Student: How does a small protein grip a surface that mixes exposed strands, hydrophobic side chains and scattered charges? It has to cover the greasy parts without stranding polar groups away from water. My target is an iron-sulfur cluster biosynthesis family protein from Bacillota, possibly just one domain, and my binder is a 69-residue minibinder.

Target: MKVTVKDAAVNELKRLLESTGKEYLRFEIGAKTCCDYIFTLIPSEKTDRDAEMEDSGIKFLIYEDIKDTYEEAIVDYVAEGFARGLKIELK

Starting binder: EEEEEIVAEEDDYYYNNYYIYIYKRGGKLYATLRAKGLPTIVVVFRRATPSAIAIARRVLRRLARRLLQ

A model of the two together, with the target as the first chain:
């Protein structure tokens, strides 16, 4: 799986790592709906279950058993109306 | 006109540590988590169904608790 971090998200991701003191951000499934798998980013330690990825100087993890389900993870910062913050999409 | 419709709102008034705001726009749900000292996180559901609203609340509550530990 490839990770693409948009320039607008880089500082916010660094802020998330700094405020939690962790070295990695893991893509975790937070929920499954009939139409979507909803992902969250969780500051974490690397485990034997994780595959490691990197983009823009930021390290990411995903569990090996789901990494091949998706071709790309996109981490962006959205600012549309009242929706302003980090947004994650796996496709 | 396709405006934002607030469908759920949750505030941690006692500790003032996080605020969850979920609204519907263009058939999608935008679930926003604001937490003290952390960047704001937006989760988007492609279809704004009643079950998606309940799931969004649960996801964001869990996320807030994990991030604010």
């Amino acid at each position: 799986m490839k990770v693409t971090v948009k320039d607008a998200a880089v500082n916010e991701l660094k802020r998330l790592l700094e405020s939690t003191g962790k070295e990695y951000l893991r893509f975790e499934i937070g929920a499954k709906t009939c139409c979507d798998y909803i992902f969250t980013l969780i500051p974490s330690e690397k485990t034997d279950r994780d595959a490691e990825m990197e983009d823009s100087g930021i390290k990411f993890l995903i569990y090996e058993d789901i990494k091949d389900t998706y071709e790309e993870a996109i981490v962006d910062y959205v600012a549309e109306g009242f929706a302003r913050g980090l947004k994650i999409e796996l496709k | 006109e396709e405006e934002e419709e607030i469908v759920a709102e949750e505030d941690d008034y006692y500790y003032n540590n996080y605020y969850i705001y979920i609204y519907k726009r263009g058939g999608k749900l935008y679930a926003t988590l604001r937490a003290k000292g952390l960047p704001t996180i937006v989760v988007v559901f492609r279809r704004a169904t009643p079950s998606a609203i309940a799931i969004a609340r649960r996801v964001l509550r869990r996320l807030a608790r994990r991030l604010l530990q």

Tutor: Every structure and outcome here is computed, and none has been tested by experiment. Initially, the binder's fourth strand pairs with the backbone of target Leu86, while its helix lies across target Thr40, Ile42 and Pro43. We compare each candidate with the best design so far.

Student: Does Leu38Asp/Arg47Gln/Arg66Lys help or harm? Binder Leu38 grazes target Leu16, Arg47 touches target Cys35, and Arg66 lies against target Ile42 and forms a salt bridge with Glu28.

Tutor: It harms predicted binding badly, leaving no reliable pose. Lysine keeps the charge but may not reproduce arginine's reach, though either other substitution could be responsible.

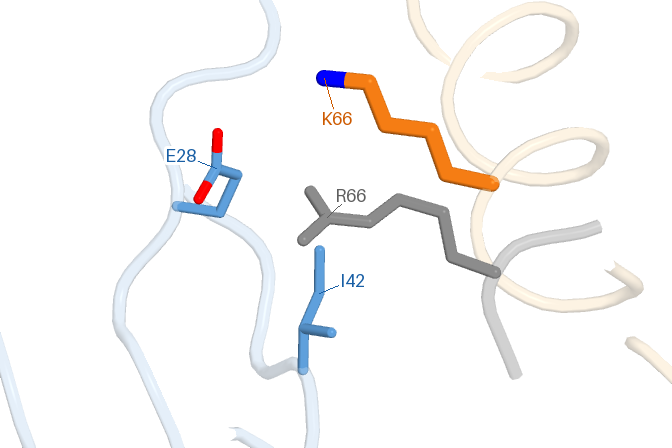
Binder Arg66Lys beside target Glu28 and Ile42, with the old side chain gray, the new one orange and target residues blue. The close-ups each come from a single predicted structure, whose polar contacts are dashed; the text follows the consensus of the predictions, so the two can differ.

Student: How does Pro39Val/Val42Tyr/Arg46Phe/Val59Phe compare? Binder Pro39 contacts target Glu12, Leu16 and Leu86, Val42 pairs with target Leu86, Arg46 bridges to target Asp36, and Val59 touches target Ala31.

Tutor: It probably underperforms by a wide margin, with no convincing complex. Aromatic rings may crowd places that suited valine.

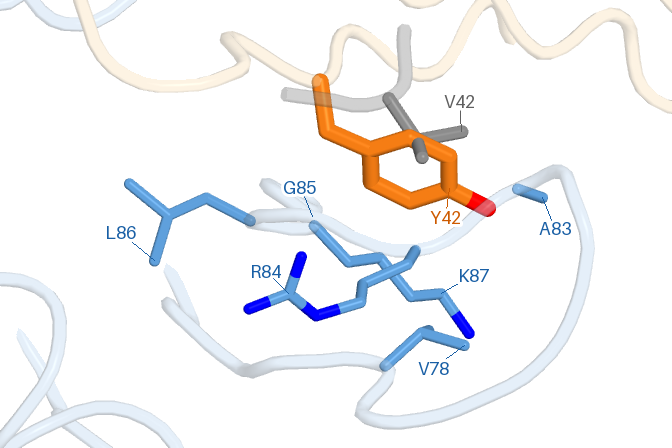
Binder Val42Tyr with target Val78 and Ala83 through Lys87.

Student: Would Ile41Phe/Val44Thr/Leu63Tyr be expected to raise or lower binding? Binder Ile41 skims target Leu86, Val44 rests on target Lys87, and Leu63 on target Thr40.

Tutor: Raise it, most likely, and all three carry forward. Phe41 reaches target Thr40, Leu86 and Ile88. Tyr63 spans target Thr40 through Ile42 and hydrogen-bonds to the Leu41 backbone, while Thr44 only brushes target Lys87. The rings plausibly cover more hydrophobic surface, but neither is tested alone.

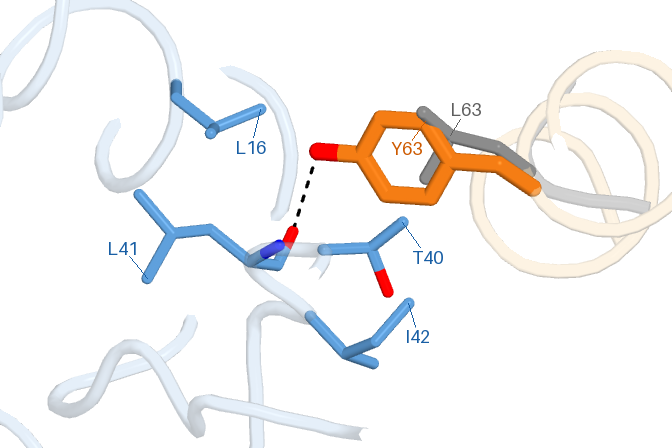
Binder Leu63Tyr with target Leu16, Thr40, Leu41 and Ile42.

Student: Can I order Gly37Ile/Phe41Tyr without losing predicted binding? Binder Gly37 lies loosely near target Arg15 and Ser19, and Phe41 sits against target Thr40, Leu86 and Ile88.

Tutor: No, modelled binding drops steeply, and no dependable pose emerges. The hydroxyl may be buried without a partner, or isoleucine may strain the glycine loop.

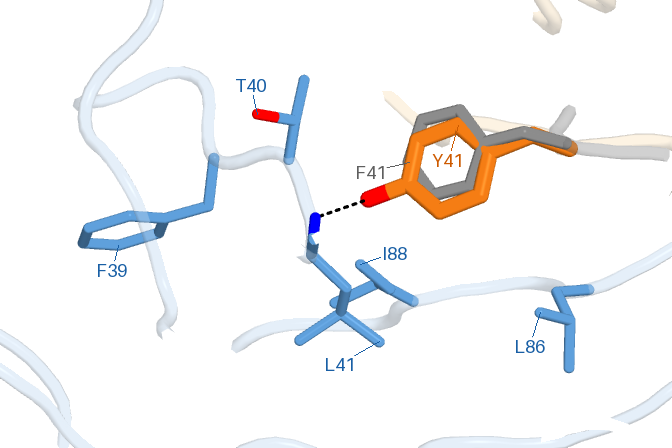
Binder Phe41Tyr with target Thr40, Leu86 and Ile88.

Student: Should Tyr23Glu/Ile55Phe/Val59Glu go into affinity maturation? Binder Tyr23 hydrogen-bonds to target Glu80's backbone, Ile55 grazes target Ala31 and Lys32, and Val59 covers target Gly30 and Ala31.

Tutor: No; it seems to undermine predicted binding severely, and the placement becomes uncertain. The new carboxylates may be costly to pull from water, especially near an already acidic surface.

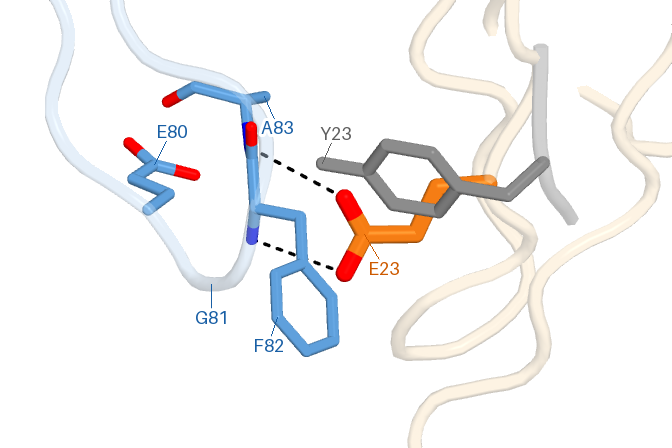
Binder Tyr23Glu with target Glu80 through Ala83.

Student: Does Phe45Tyr/Leu67Asn push computed affinity up or down? Binder Phe45 contacts target Thr33 and Ile38, and Leu67 contacts target Pro43.

Tutor: Far down, by prediction, with no trustworthy pose. Both substitutions add polarity to largely nonpolar contacts, which could explain it.

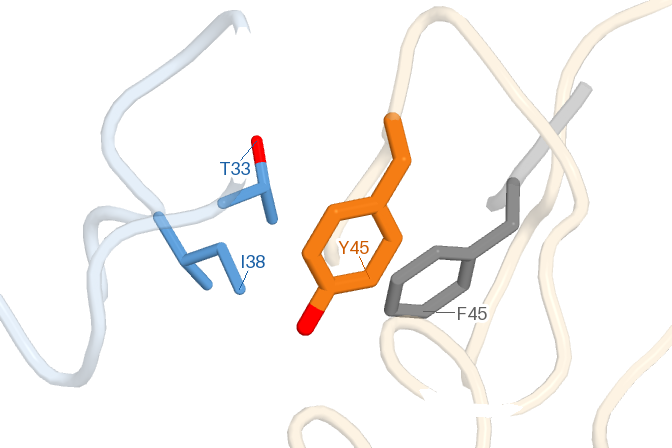
Binder Phe45Tyr with target Thr33 and Ile38.

Student: Tell me plainly about Glu4Ser/Val42Ala/Tyr63Leu. Binder Glu4 touches target Phe82, Val42 touches target Glu80 and Gly85, and Tyr63 spans target Thr40 through Ile42.

Tutor: It harms modelled binding. Ser4 loses its contact, Ala42 keeps the strand pairing but leaves target Glu80, and Leu63 reaches only target Thr40. Thinner packing overall is a plausible cause.

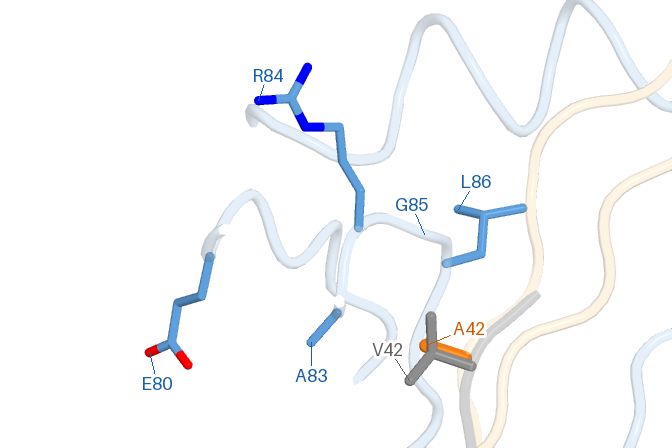
Binder Val42Ala with target Glu80, Gly85 and Leu86.

Student: Evaluate Tyr23Met/Thr44Pro/Tyr63Asn. Binder Tyr23 and Tyr63 hydrogen-bond to the backbones of target Glu80 and Leu41 respectively, and Thr44 skims target Lys87.

Tutor: It probably falls far short of the best design so far, without a credible pose. Both rings are gone, and proline, lacking an amide hydrogen, may disrupt the binding strand.

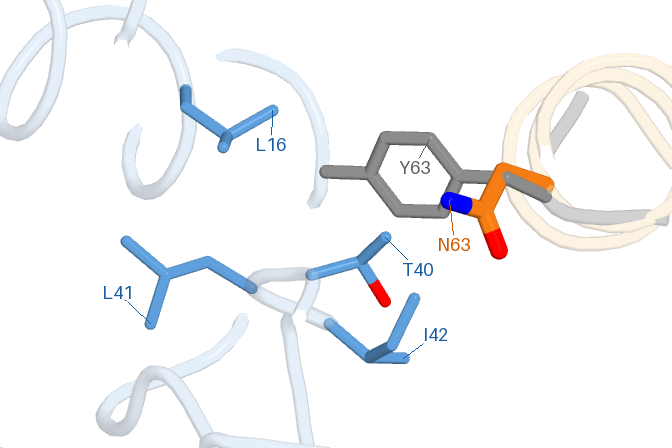
Binder Tyr63Asn with target Leu16, Thr40, Leu41 and Ile42.

Student: Is Glu3Pro/Val43Leu predicted to raise or lower binding? Binder Glu3 has no lasting contact, and Val43 rests on target Ile38.

Tutor: Raise it, most likely, so both stay. Pro3 makes no stable contact, and Leu43 still meets target Ile38. Leucine may fit that patch better, but the contacts don't establish why.

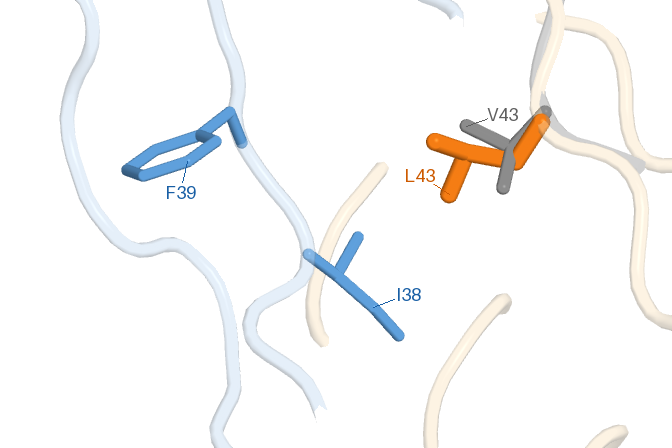
Binder Val43Leu with target Ile38 and Phe39.

Student: Can I safely order Asn16His/Ser51Lys? Neither binder residue consistently touches the target.

Tutor: Yes, binding is expected to hold steady. The replacements also stay clear of the target, presumably explaining the tie, and neither is adopted.

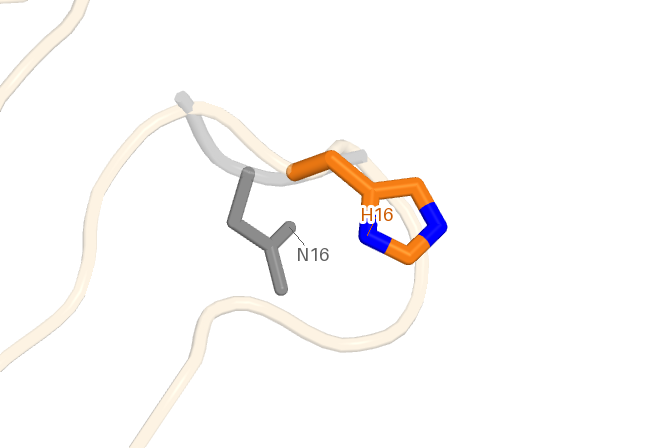
Binder Asn16His, with the old binder laid onto the new pose and no target residue close enough to draw.

Student: Should Leu38Asn/Tyr63Phe/Arg66Lys go into maturation? Binder Leu38's backbone hydrogen-bonds to target Arg15, Tyr63 bonds to target Leu41, and Arg66 pairs with target Glu28.

Tutor: No; it seems to undermine computed binding heavily, leaving no settled pose. Phenylalanine lacks the hydroxyl, but this candidate also shares Lys66 and a polar residue 38 with an earlier failure, so the cause is unresolved.

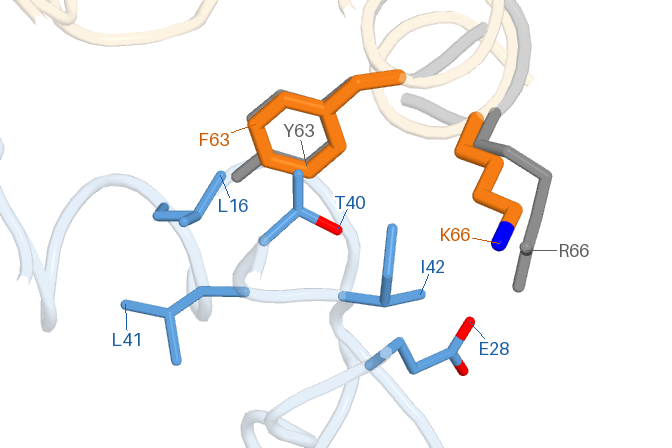
Binder Tyr63Phe/Arg66Lys laid onto the earlier design's pose, with target Glu28 and Thr40 through Ile42.

Student: What's your opinion of Arg25His/Gly27Arg, up or down? Binder Arg25 grazes target Gly81, and Gly27 has no regular partner.

Tutor: Up, in the prediction, and both are kept. His25 still only grazes and Arg27 finds no partner, while binder Pro3 replaces Glu4 against target Phe82. The effect may be indirect.

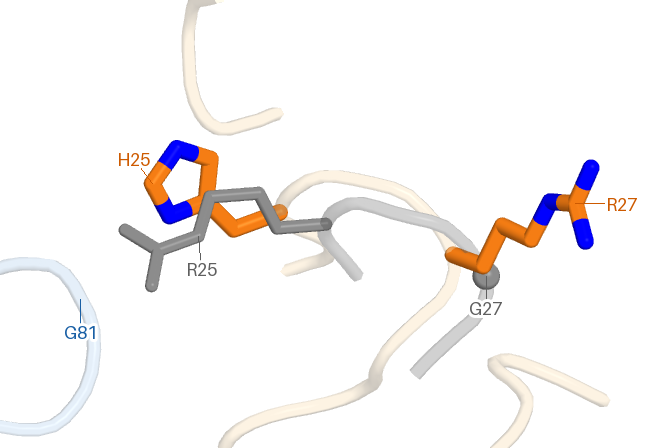
Binder Arg25His/Gly27Arg with target Gly81.

Student: Does Lys36Pro/Ala54Arg help or harm? Both binder positions lack stable target contacts.

Tutor: Neither, really, as modelled, so we leave it behind. The new residues stay off the interface too, although binder Tyr30 shifts from target Glu80 to Phe82 and Ala83.

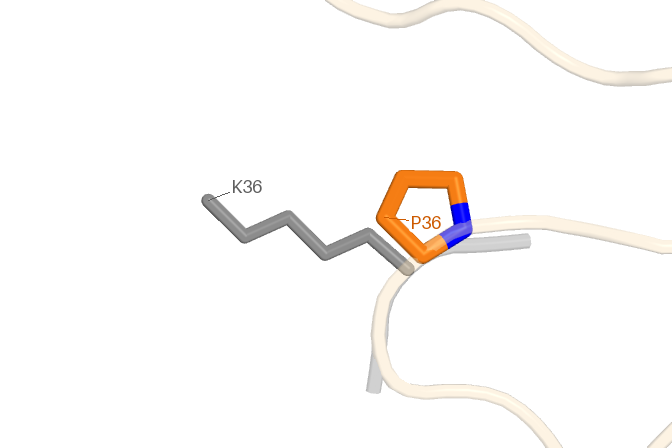
Binder Lys36Pro, with no target residue near enough to show.

Student: How does Tyr30Trp/Phe45Leu compare? Binder Tyr30 lies against target Glu80, and Phe45 against target Ile38.

Tutor: It probably underperforms greatly. The binder shifts, Trp30 loses contact, and Leu45 scarcely reaches target Ile38. Ring size and shape may matter at either position.

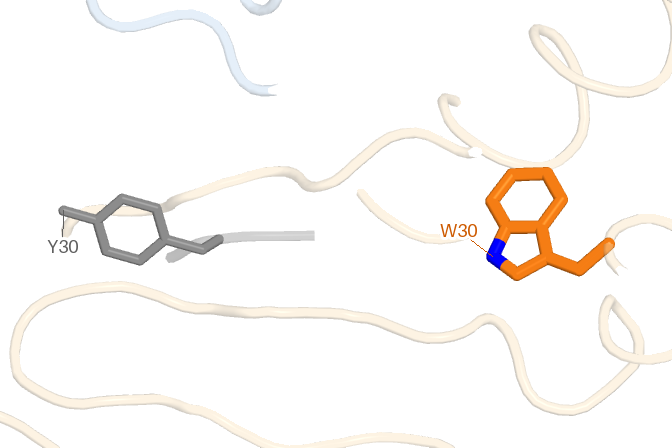
Binder Tyr30Trp, with the old binder laid onto the new pose and no target residue within drawing range.

Student: Would Lys24Arg/Thr32Val/Thr40Gly/Arg46Lys be expected to raise or lower binding? Binder Lys24 and Arg46 now lack steady contacts, Thr32 touches target Ala83, and Thr40 lies on target Arg84 and Gly85 while pairing with Leu86.

Tutor: Raise it, most likely, and all four carry forward. Gly40 gives up the packing but keeps the backbone pairing, Val32 brushes target Phe82 through Arg84, and Arg24 and Lys46 remain unengaged. Binder Tyr21 gains packing and a backbone hydrogen bond at target Phe82, so perhaps that loop has more room to settle.

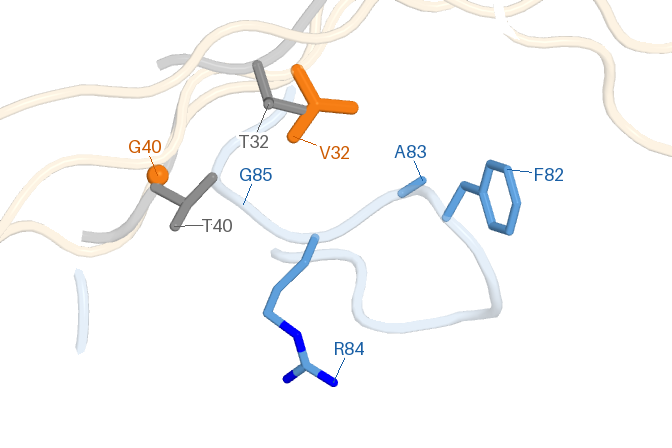
Binder Thr40Gly/Thr32Val with target Phe82 through Gly85.

Student: Can I order Glu5Leu/Tyr15Gly/Ser51Lys without worry? None of these binder residues holds a target contact.

Tutor: Yes, binding is predicted to improve, and we keep all three. They still make no contact, but binder Pro3, His25 and Tyr30 gather around target Phe82 as Glu4 and Tyr21 leave it. A subtle change in the binder's fold could be responsible, and Ser51Lys was earlier part of a neutral pair.

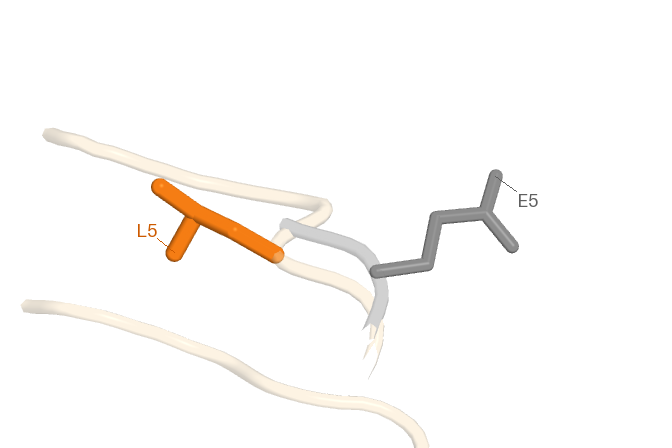
Binder Glu5Leu, with the old binder laid onto the new pose and no target residue close enough to appear.

Student: Should Val59Gly/Tyr63Val/Arg66Asn go into maturation? On the binder's helix, Val59 touches target Gly30, Tyr63 spans target Thr40 through Ile42, and Arg66 bridges to target Glu28.

Tutor: No; it seems to undermine modelled binding drastically. Gly59 hardly touches, Val63 keeps only target Thr40, and Asn66 keeps target Ile42 but loses the salt bridge. Binder Arg62 takes over that bridge, apparently too little to offset a stripped and possibly less stable helix.

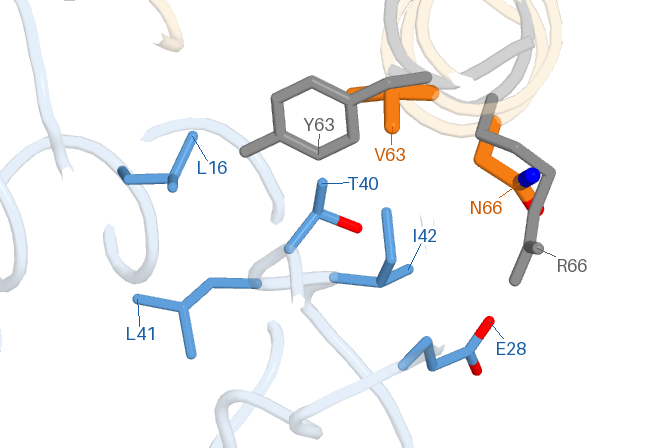
Binder Tyr63Val/Arg66Asn with target Glu28 and Thr40 through Ile42.

Student: Does Pro3Asp/Tyr23Leu/Val42Ile push expected affinity up or down? Binder Pro3 and Tyr23 contact target Phe82, and Val42 lies along target Ala83 through Leu86.

Tutor: Sharply down, by prediction. Leu23 and Ile42 retain their partners, but Asp3, His25 and Tyr30 of the binder all lose target Phe82. The cluster around that ring seems to come apart.

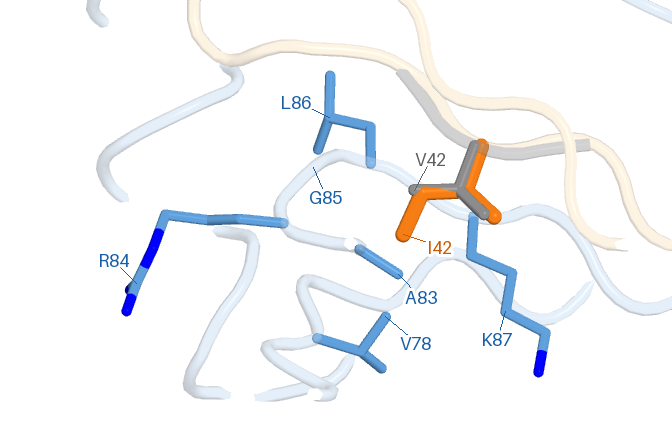
Binder Val42Ile with target Val78 and Ala83 through Lys87.

Student: Does His25Val/Ala31Gly/Tyr63Leu help or harm? Binder His25 touches target Phe82, Ala31 has no contact, and Tyr63 covers target Thr40 through Ile42, bonding to Leu41.

Tutor: Neither, really, in the prediction, and it isn't adopted. Val25 still meets target Phe82, Gly31 makes no contact, and Leu63 keeps only target Thr40. So tyrosine's hydrogen bond appears dispensable here, unless the other substitutions compensate.

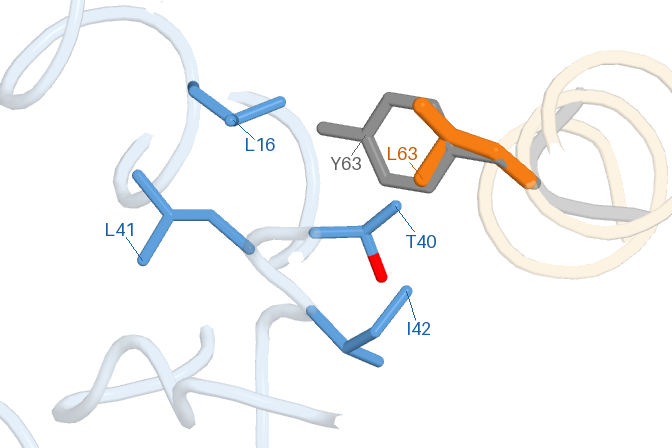
Binder Tyr63Leu with target Leu16, Thr40, Leu41 and Ile42.

Student: Which design comes out best overall?

Tutor: The one completed by Glu5Leu/Tyr15Gly/Ser51Lys. It is predicted to bind far better than the start, with a confidently modelled interface.

Final binder: EEPELIVAEEDDYYGNNYYIYIYRHGRKLYAVLRAKGLPGFVLTFKRATPKAIAIARRVLRRYARRLLQ

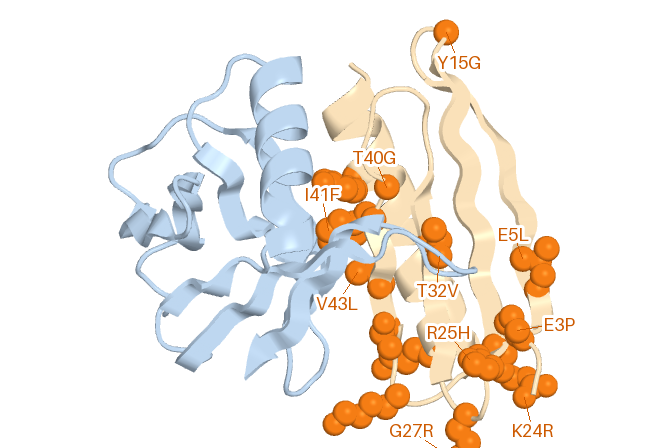
The whole final complex, with the target pale blue, the binder pale orange and side chains that differ from the start as orange spheres.

Student: What does this target want from a binder?

Tutor: The predictions favor backbone pairing of binder positions 40 and 42 with target Leu86, with glycine sufficient at 40 and valine preferred at 42. They favor hydrophobic neighbors: Pro39 and Phe41 on target Leu86, and Leu43 and Phe45 on target Ile38. Target Phe82 is best surrounded by binder Pro3, Tyr23, Tyr30 and histidine or valine at 25.

On the binder's helix, they favor Val59 against target Gly30, tyrosine or sometimes leucine at 63 over target Thr40, Arg66 opposite target Glu28, and Leu67 against target Leu16 and Pro43.

They disfavor added hydroxyls on the binder's phenylalanines, new acids at packing positions, proline in the pairing strand and broad trimming of the helix face. Because the substitutions come in groups, each single-position preference remains an inference.